Designing a nanobody against a Bro-N domain-containing protein

A tryptophan on a strand is the most distinctive residue of this site on the target, a Bro-N domain-containing protein from Poribacteria bacterium. The binder is a nanobody of 123 residues. Every structure and binding effect here is predicted by computation, not measured in a laboratory.

Target: MQSFMRMQLLDFLSKLNVTLRSHDGEWYAATAPIYNHLGVDKSHANRRMRKYGNLSVNIKNKRFIRLEYIPWHLANLYGHHTLPDETQQRIADLLNHWGIPVPQLQGVFDKRNT

Starting binder: QVQLVESGGGLAKPGGSLRLSCVATGTILSIYTAGWYRQAPGKDRELVAEITSGGSTKYADSVKGRFTISRDDAKNAVYLQMSDLKSEDTAVYYCNIIAEMRDDDDTYYRVYWGQGTRVTVSS

The two are predicted to dock like this:
């Protein structure tokens, strides 16, 4: 993970008071506070995350995502037609703040379906 | 509840020294990992120094040999000893910790940032 993006991610997690856990030598963050902040439906988002394999773990009945995959997970969710416009804007603003331009994110979404 | 209180910043001359302190207030079990970051005007925030729970340290190339990070776990404090200060060290310095927390029998972690302390190095 790039140093700039790591700092921005840690700042984001701190502001949302996100619980972290260490699991198998990796850092994981609770997904629910992130989804609640953005207005993302957690059942849908967690199902997509699990579809892509080893991105997450369930600890004490709560879903946790590997820290380094959070930006890519949000980029994967961006542009999905089921998300409300307000949620789309929140994700886009966050990713732009982290240095991921919105047009670049559309190309990433297209590639994930192939 | 948990806050990081930073101190020790201020004005220094080139070649001078300052000691930054960061004390975690409130209820935490311990500091797991801590670091100092800095942001100069017009620049991105960058890592300066980091110290693990095991005591291993990491430094930015620009400060190696001049700065020393240390910790005092009894006080829940982290320090940055800055020596041989240069004008390019002028920045706002931020303490960052990953705090170990306890709730019943459950251990978890939270990330906290200090509000920043200003260091100015000028002749």
């Amino acid at each position: 993970m790039q140093s700039f993006m790591r700092m921005q991610l840690l700042d984001f997690l701190s502001k949302l008071n996100v619980t972290l856990r260490s699991h198998d030598g990796e850092w994981y963050a609770a997904t629910a506070p992130i989804y609640n902040h953005l207005g993302v439906d957690k059942s849908h988002a967690n199902r997509r995350m699990r579809k892509y394999g080893n991105l997450s773990v369930n600890i004490k009945n709560k879903r946790f995502i590997r820290l380094e995959y959070i930006p890519w997970h949000l980029a994967n969710l961006y542009g999905h037609h089921t998300l409300p416009d307000e949620t789309q804007q929140r994700i886009a603003d966050l990713l732009n703040h982290w240095g991921i331009p919105v047009p670049q994110l559309q190309g990433v979404f297209d590639k994930r379906n192939t | 509840q948990v806050q990081l209180v930073e101190s020790g910043g201020g004005l220094a001359k080139p070649g001078g020294s300052l000691r930054l302190s960061c004390v975690a207030t409130g209820t935490i079990l311990s500091i797991y990992t801590a670091g100092w970051y800095r942001q100069a005007p017009g620049k991105d925030r960058e890592l300066v120094a980091e110290i693990t729970s095991g005591g291993s340290t990491k430094y930015a190339d620009s400060v190696k040999g001049r700065f020393t990070i240390s910790r005092d776990d009894a006080k829940n404090a982290v320090y940055l000893q800055m020596s041989d200060l240069k004008s390019e060290d002028t920045a706002v310095y931020y303490c960052n910790i990953i705090a170990e927390m306890r709730d019943d029998d459950d251990t978890y972690y939270r990330v906290y940032w200090g509000q920043g302390t200003r260091v100015t190095v000028s002749s």

Numbering runs sequentially along each chain, not by an antibody scheme. The target's tryptophan, Trp27, meets binder Tyr32 from the CDR1 loop. The binder's CDR3 loop, from Asp106 to Val111, follows the target's Asn17 to Arg21 segment, while its framework faces the helix bearing Phe4 and Met7. Each variant is made from the current lead, initially the starting binder, and compared with it. Replacements are always in the binder.

What happens with Thr107 to Ser, Tyr109 to Arg and Val111 to Ile, all in CDR3? Prediction: the variant ranks far worse, and the model cannot place it reliably. In the lead, Tyr109 rests against target Leu20 and Trp27, and Val111 against Leu10, Ser14 and Leu20. A charged arginine may suit this largely nonpolar surface poorly, though the replacements cannot be judged separately.

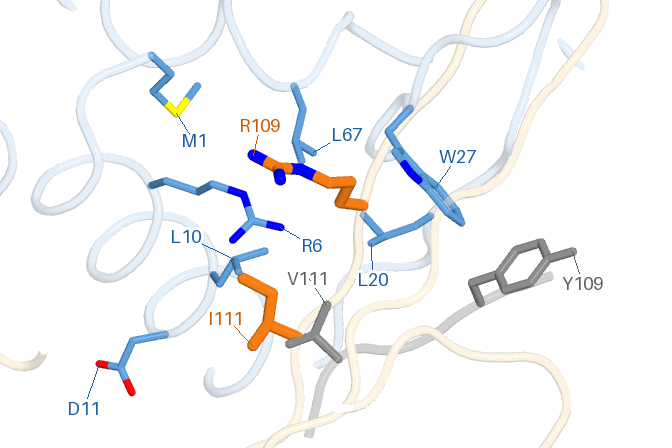
Tyr109 to Arg and Val111 to Ile, overlaid on the lead's pose near target Leu10, Leu20 and Trp27, with old side chains gray, new ones orange and target residues blue. Throughout, dashed lines are the polar contacts of just the one model drawn; a bond that most other predictions lack is treated as absent in the text.

How do Asp103 to Glu, Tyr108 to Phe and Tyr109 to Phe fare in CDR3? Prediction: they are harmless, ranking about level, and the lead stays. Phe109 keeps the tyrosine's packing and its backbone hydrogen bond to target Leu20, suggesting that the hydroxyl is dispensable. Phe108 still touches target Thr19 and adds Arg21. Neither acid at 103 makes lasting contact.

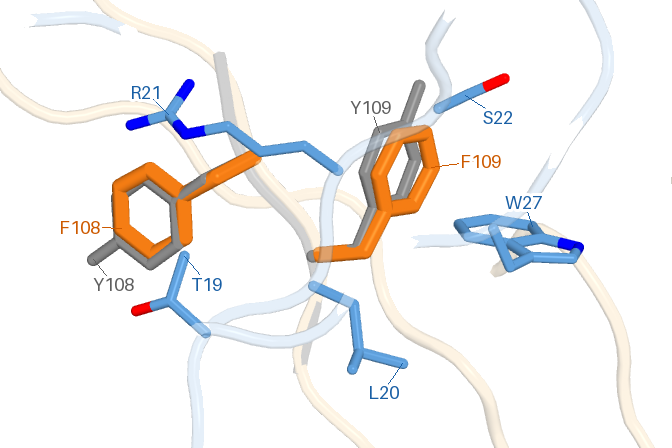
Tyr108 to Phe and Tyr109 to Phe beside target Thr19, Leu20, Arg21 and Trp27.

What about Tyr32 to Phe in CDR1 with Tyr112 to Trp in CDR3? Prediction: the pair is very harmful, leaving the binding geometry uncertain. Tyr32 lies against target Trp27, while Tyr112 only grazes Ser14 and Asn17. Both positions stay aromatic, and the lead's contacts do not explain so large a drop.

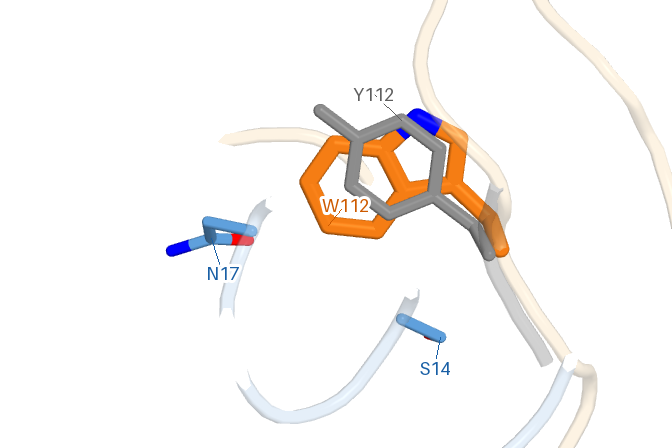
Tyr112 to Trp near target Ser14 and Asn17.

Where do Arg102 to Ser and Val111 to Leu, both in CDR3, leave the design? Prediction: it scores far below the lead, without a dependable pose. Arg102 has no lasting target contact, whereas Val111 nestles among target Leu10, Ser14 and Leu20. The longer leucine may fit badly there, although losing the arginine could also alter the loop.

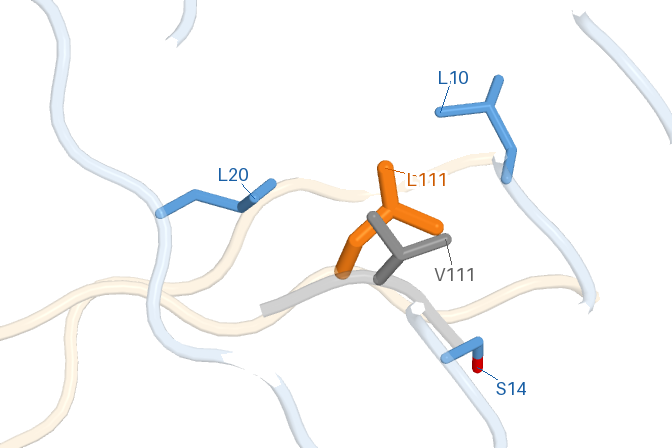
Val111 to Leu among target Leu10, Ser14 and Leu20.

What follows from Tyr32 to Met, Tyr109 to Glu and Val111 to Gln? Prediction: this is a much poorer predicted binder, with no trustworthy placement. Glutamate and glutamine bring polar ends to positions that face the target's leucines, where shedding water would probably be costly. The ring beside target Trp27 at position 32 also goes, so the cause may be shared.

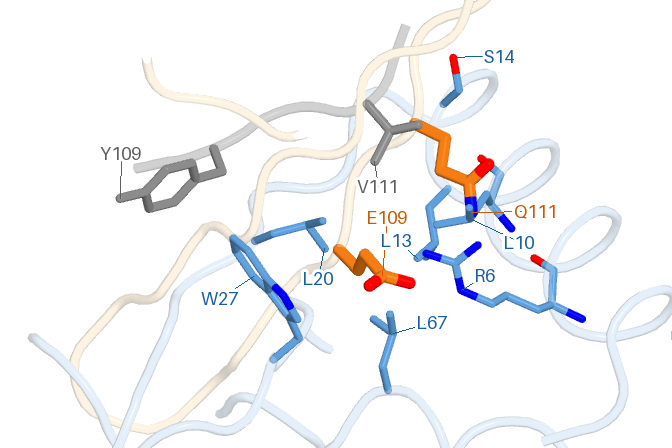
Tyr109 to Glu and Val111 to Gln, overlaid on the lead's pose near target Leu10, Leu20 and Trp27.

How does the binder respond to Glu50 to Ala in CDR2, with Asn96 to Ser and Arg110 to His in CDR3? Prediction: it ranks far worse and finds no convincing pose. Alanine cannot make Glu50's salt bridge to target Arg6, and histidine may be too short to reproduce Arg110's hydrogen bonds to Asn17 and Thr19. Asn96 only brushes target Leu10.

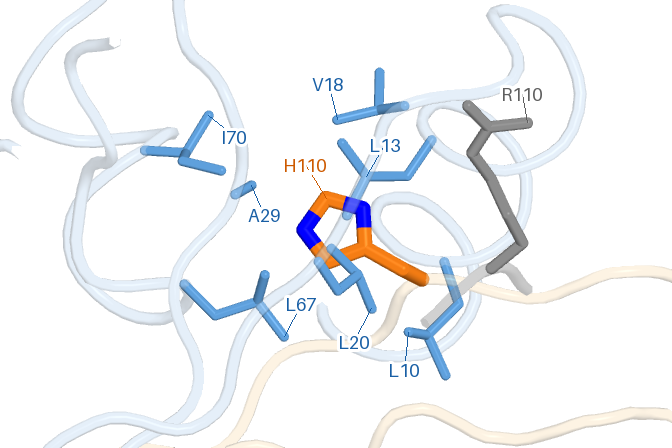
Arg110 to His, overlaid on the lead's pose, with target Leu13, Val18 and Leu20 among the residues drawn.

What is the effect of Tyr32 to Trp, Tyr108 to Glu and Arg110 to Tyr? Prediction: the variant is far less likely to bind, by the model, and its position is unresolved. It enlarges the ring beside target Trp27, removes the ring on Thr19 and gives up the arginine that bonds to Asn17 and Thr19. Any of these could contribute.

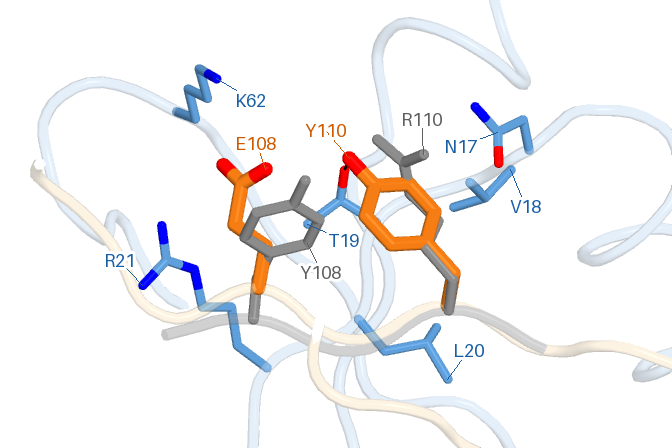
Arg110 to Tyr and Tyr108 to Glu near target Asn17, Thr19 and Arg21.

How do Thr107 to Gly, Tyr108 to Phe and Val111 to Leu compare with the lead? Prediction: together they score far below it, with no reliable pose. Thr107 bonds to target Arg21 through its backbone, which glycine retains but makes more flexible. Phe108 has already appeared in a harmless combination, so suspicion falls on the glycine and the recurring Leu111.

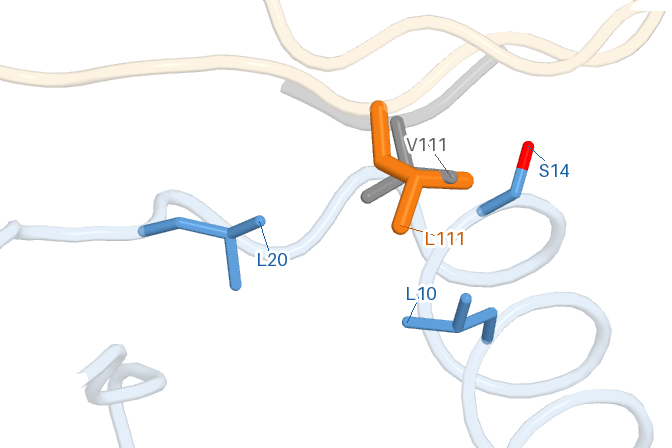
Val111 to Leu beside target Leu10, Ser14 and Leu20.

What comes of Val111 to Arg with Tyr112 to Phe? Prediction: the combination is very harmful, and the model settles on no clear arrangement. A long, charged side chain seems ill suited to valine's place between target Leu10 and Leu20. Losing a hydroxyl at the peripheral position 112 looks milder, but is not tested alone.

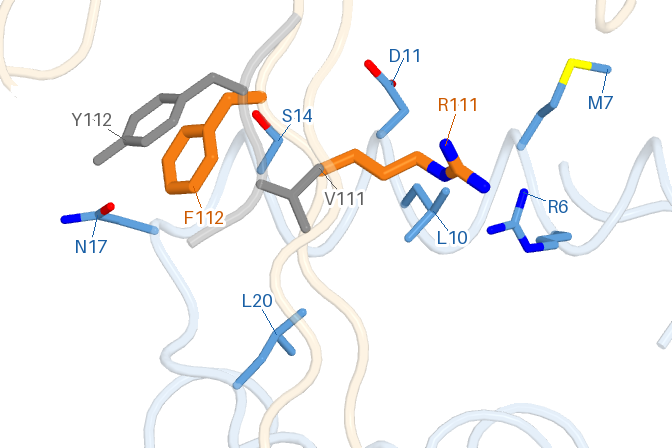
Val111 to Arg and Tyr112 to Phe, overlaid on the lead's pose near target Leu10, Ser14, Asn17 and Leu20.

What do Ile98 to Phe, Asp106 to Val and Tyr109 to Leu do in CDR3? Prediction: they make a much poorer predicted binder, whose pose is in doubt. Valine cannot replace Asp106's salt bridges to target Arg21 and Lys60. Near target Trp27, the variant also loses the ring at 109 and adds one at 98, where isoleucine makes only glancing contact.

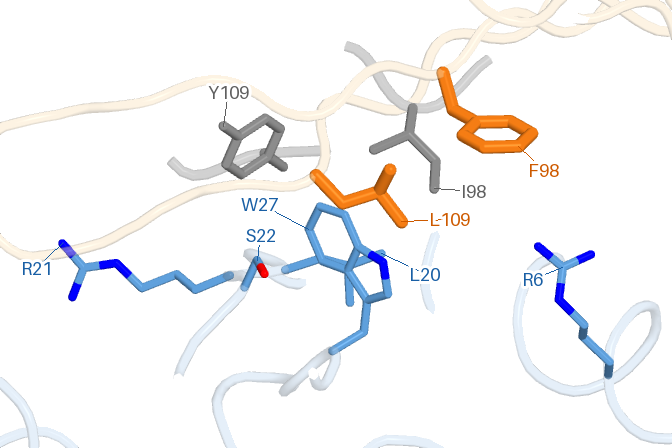
Tyr109 to Leu and Ile98 to Phe near target Leu20 and Trp27.

How does the design fare with Asp106 to Ser, Tyr109 to Phe and Val111 to Tyr? Prediction: it ranks far worse and cannot be placed with confidence. Phe109 has been tolerated before, so the likelier causes are the missing charge opposite target Arg21 and Lys60, or a bulky ring in valine's spot beside Leu10 and Leu20.

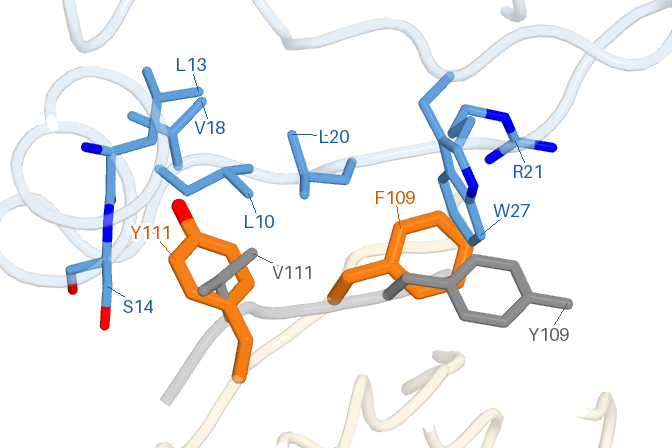
Tyr109 to Phe and Val111 to Tyr near target Leu10, Ser14, Leu20 and Trp27.

What happens when Tyr109 to Val is paired with Arg110 to His? Prediction: binding is far less likely, by the model, and no firm pose emerges. Valine offers less surface to target Leu20 and Trp27 than a ring does, and histidine lacks arginine's reach toward Asn17 and Thr19. These neighbours may both lose their hold.

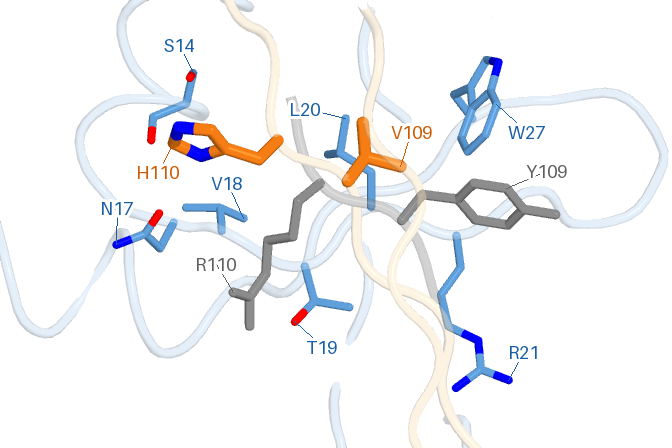
Tyr109 to Val and Arg110 to His near target Asn17, Thr19, Leu20 and Trp27.

What about Tyr32 to Asn with Tyr109 to Phe? Prediction: the variant ranks far better and becomes the current lead. Asn32 still touches target Trp27, and Phe109 keeps its backbone bond to Leu20 and its packing against Leu20 and Trp27. With the same partners as before, the contacts do not explain the gain. Phe109's earlier appearance in a level variant hints at the smaller, polar Asn32, though neither is tested alone.

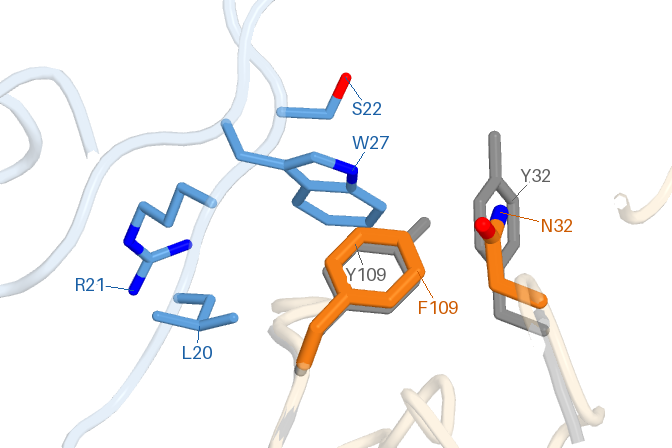
Tyr109 to Phe and Tyr32 to Asn near target Leu20, Ser22 and Trp27.

How do Asp103 to Glu, Asp104 to Gly and Tyr108 to Phe affect this new lead? Prediction: they are helpful, and all three carry forward in the current lead. Phe108 rests on target Thr19 as tyrosine did, and positions 103 and 104 stay without lasting contact. Binder Glu50 even loses its salt bridge to target Arg6. Glycine might let CDR3 bend more comfortably, but the contacts reveal no cause.

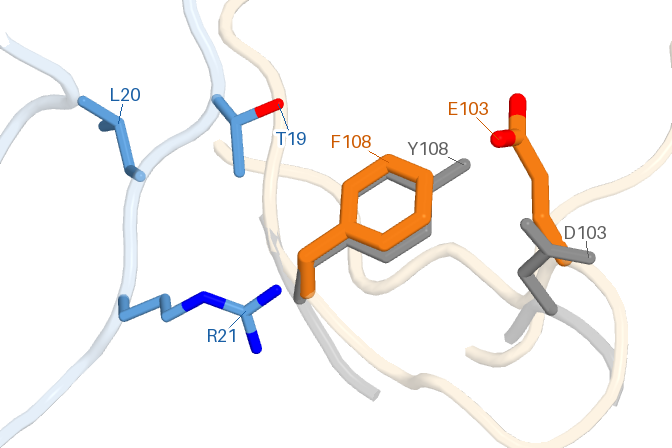
Tyr108 to Phe and Asp103 to Glu, with target Thr19, Leu20 and Arg21.

What follows from Asn32 to Met, Asn96 to Phe and Asp106 to Glu? Prediction: the variant scores far below the current lead. Met32 still meets target Trp27, and Glu106 keeps the salt bridges to Arg21 and Lys60, though it no longer packs against Lys60. Phe96 and binder Trp113 now press on target Leu10, and the Glu50 bridge returns. Added contacts evidently do not guarantee a better prediction; the larger side chains may strain the fit.

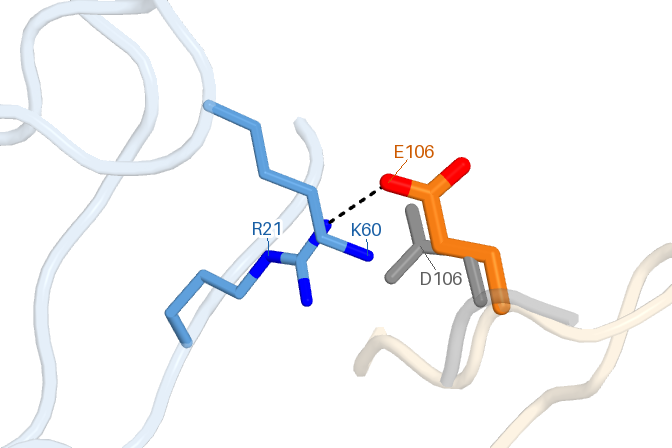
Asp106 to Glu beside target Arg21 and Lys60.

What is the effect of Asp106 to Gln with Arg110 to Met? Prediction: this is a poorer predicted binder. Gln106 touches and hydrogen-bonds to target Lys60, but the salt bridges are gone. Met110 lies along target Asn17, Val18 and Thr19 without arginine's hydrogen bonds. Neutral side chains appear to be weaker substitutes at one or both positions.

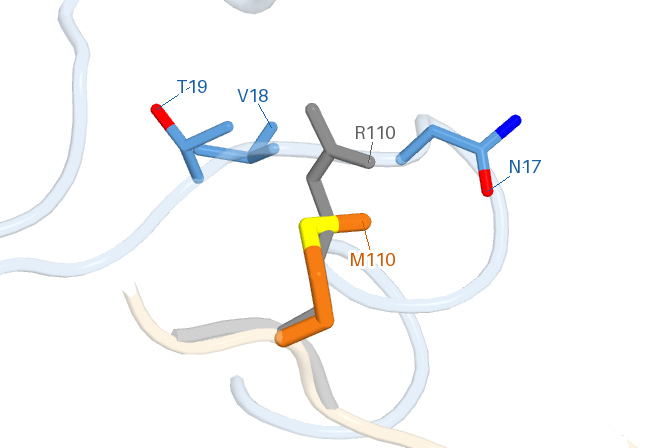
Arg110 to Met beside target Asn17, Val18 and Thr19.

How do Thr33 to Ile in CDR1 and Ser53 to Lys in CDR2 fare? Prediction: they are harmless, ranking about the same, and are not kept. Ile33 reaches target Trp27, which threonine does not steadily touch, and binder Ile98 gains contact with Leu20. Position 53 still has no lasting partner. The extra nonpolar contact brings no clear predicted benefit in this pairing.

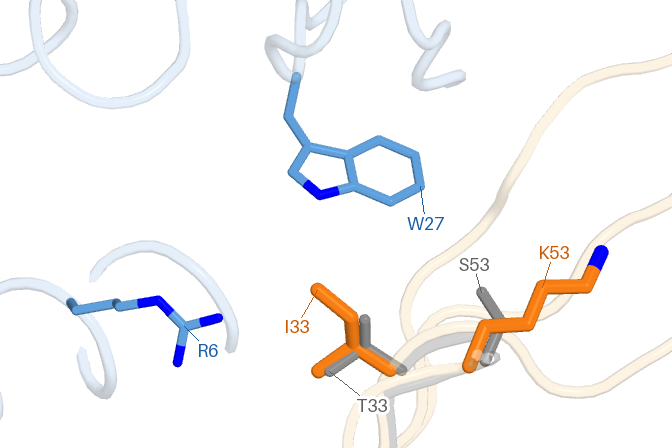
Thr33 to Ile and Ser53 to Lys, with target Arg6 and Trp27.

Where do Phe109 to Asn and Val111 to Met leave the binder? Prediction: it ranks far worse. Both positions keep their backbone hydrogen bonds, and Asn109 still touches target Leu20 and Trp27, but with a small polar group in place of a ring. Met111 meets Leu10 and Leu20 but no longer packs against Ser14, and binder Arg110 loses a hydrogen bond to Asn17. Backbone pairing seems insufficient without well-fitting side chains.

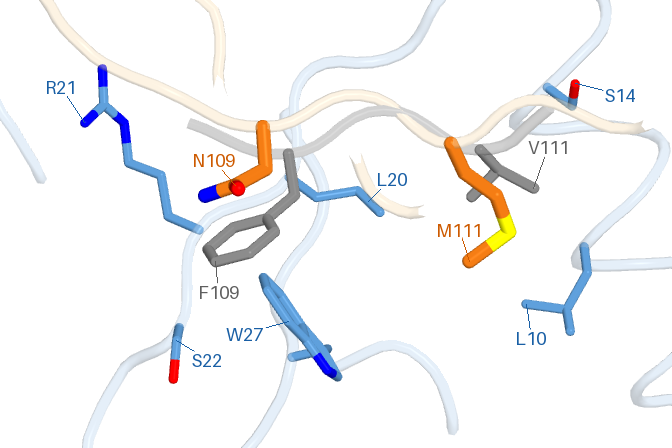
Phe109 to Asn and Val111 to Met near target Leu10, Ser14, Leu20 and Trp27.

What comes of Phe108 to Glu with Arg110 to Leu? Prediction: the pair is very harmful. Glu108 stays on target Thr19 and gains a salt bridge to Arg21, but binder Thr107 loses its backbone bond to that arginine. Leu110 touches Asn17 and makes none of Arg110's hydrogen bonds. The new charge pair apparently cannot offset these losses.

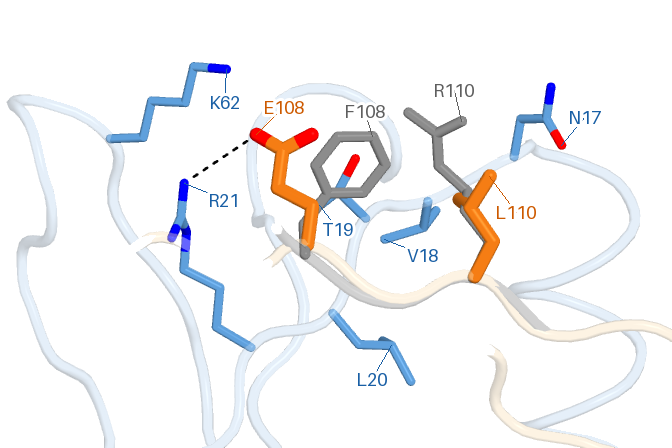
Arg110 to Leu and Phe108 to Glu near target Asn17, Thr19 and Arg21.

The best design overall carries Tyr32 to Asn, Asp103 to Glu, Asp104 to Gly, Tyr108 to Phe and Tyr109 to Phe. It ranks far better than the starting binder, and its predicted interface is confident.

Final binder: QVQLVESGGGLAKPGGSLRLSCVATGTILSINTAGWYRQAPGKDRELVAEITSGGSTKYADSVKGRFTISRDDAKNAVYLQMSDLKSEDTAVYYCNIIAEMREGDDTFFRVYWGQGTRVTVSS

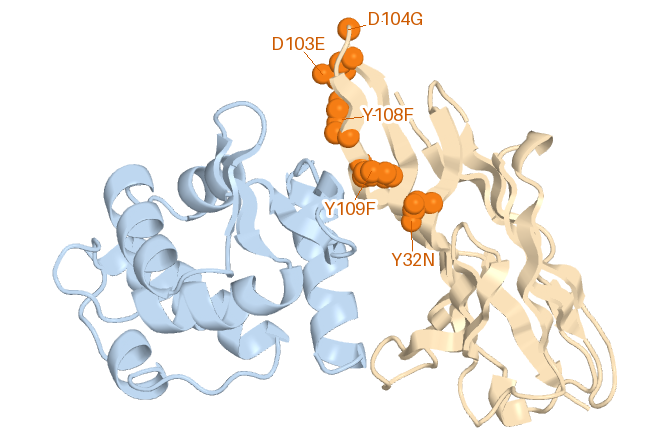
The final complex, with the target pale blue, the binder pale orange and side chains that differ from the start as orange spheres.

What does this target want from a binder? The predictions favor a CDR3 whose backbone bonds to target Arg21, Leu20 and Ser14 through positions 107, 109 and 111. Along it, they favor aspartate at 106 for target Arg21 and Lys60, phenylalanine at 108 over Thr19, an aromatic ring at 109 against Leu20 and Trp27, arginine at 110 for Asn17 and Thr19, and a compact valine at 111 between Leu10 and Leu20. Binder Asn32 and Ile98 flank target Trp27, while framework Tyr37, Asp44, Arg45 and Trp113 cover the helix at Phe4, Met7 and Asp11.

The predictions disfavor larger or polar side chains at 111, losing the ring at 109, and giving up Asp106 or Arg110. They do not reward added contacts for their own sake. Since every variant combines replacements, these preferences are inferred from patterns across variants.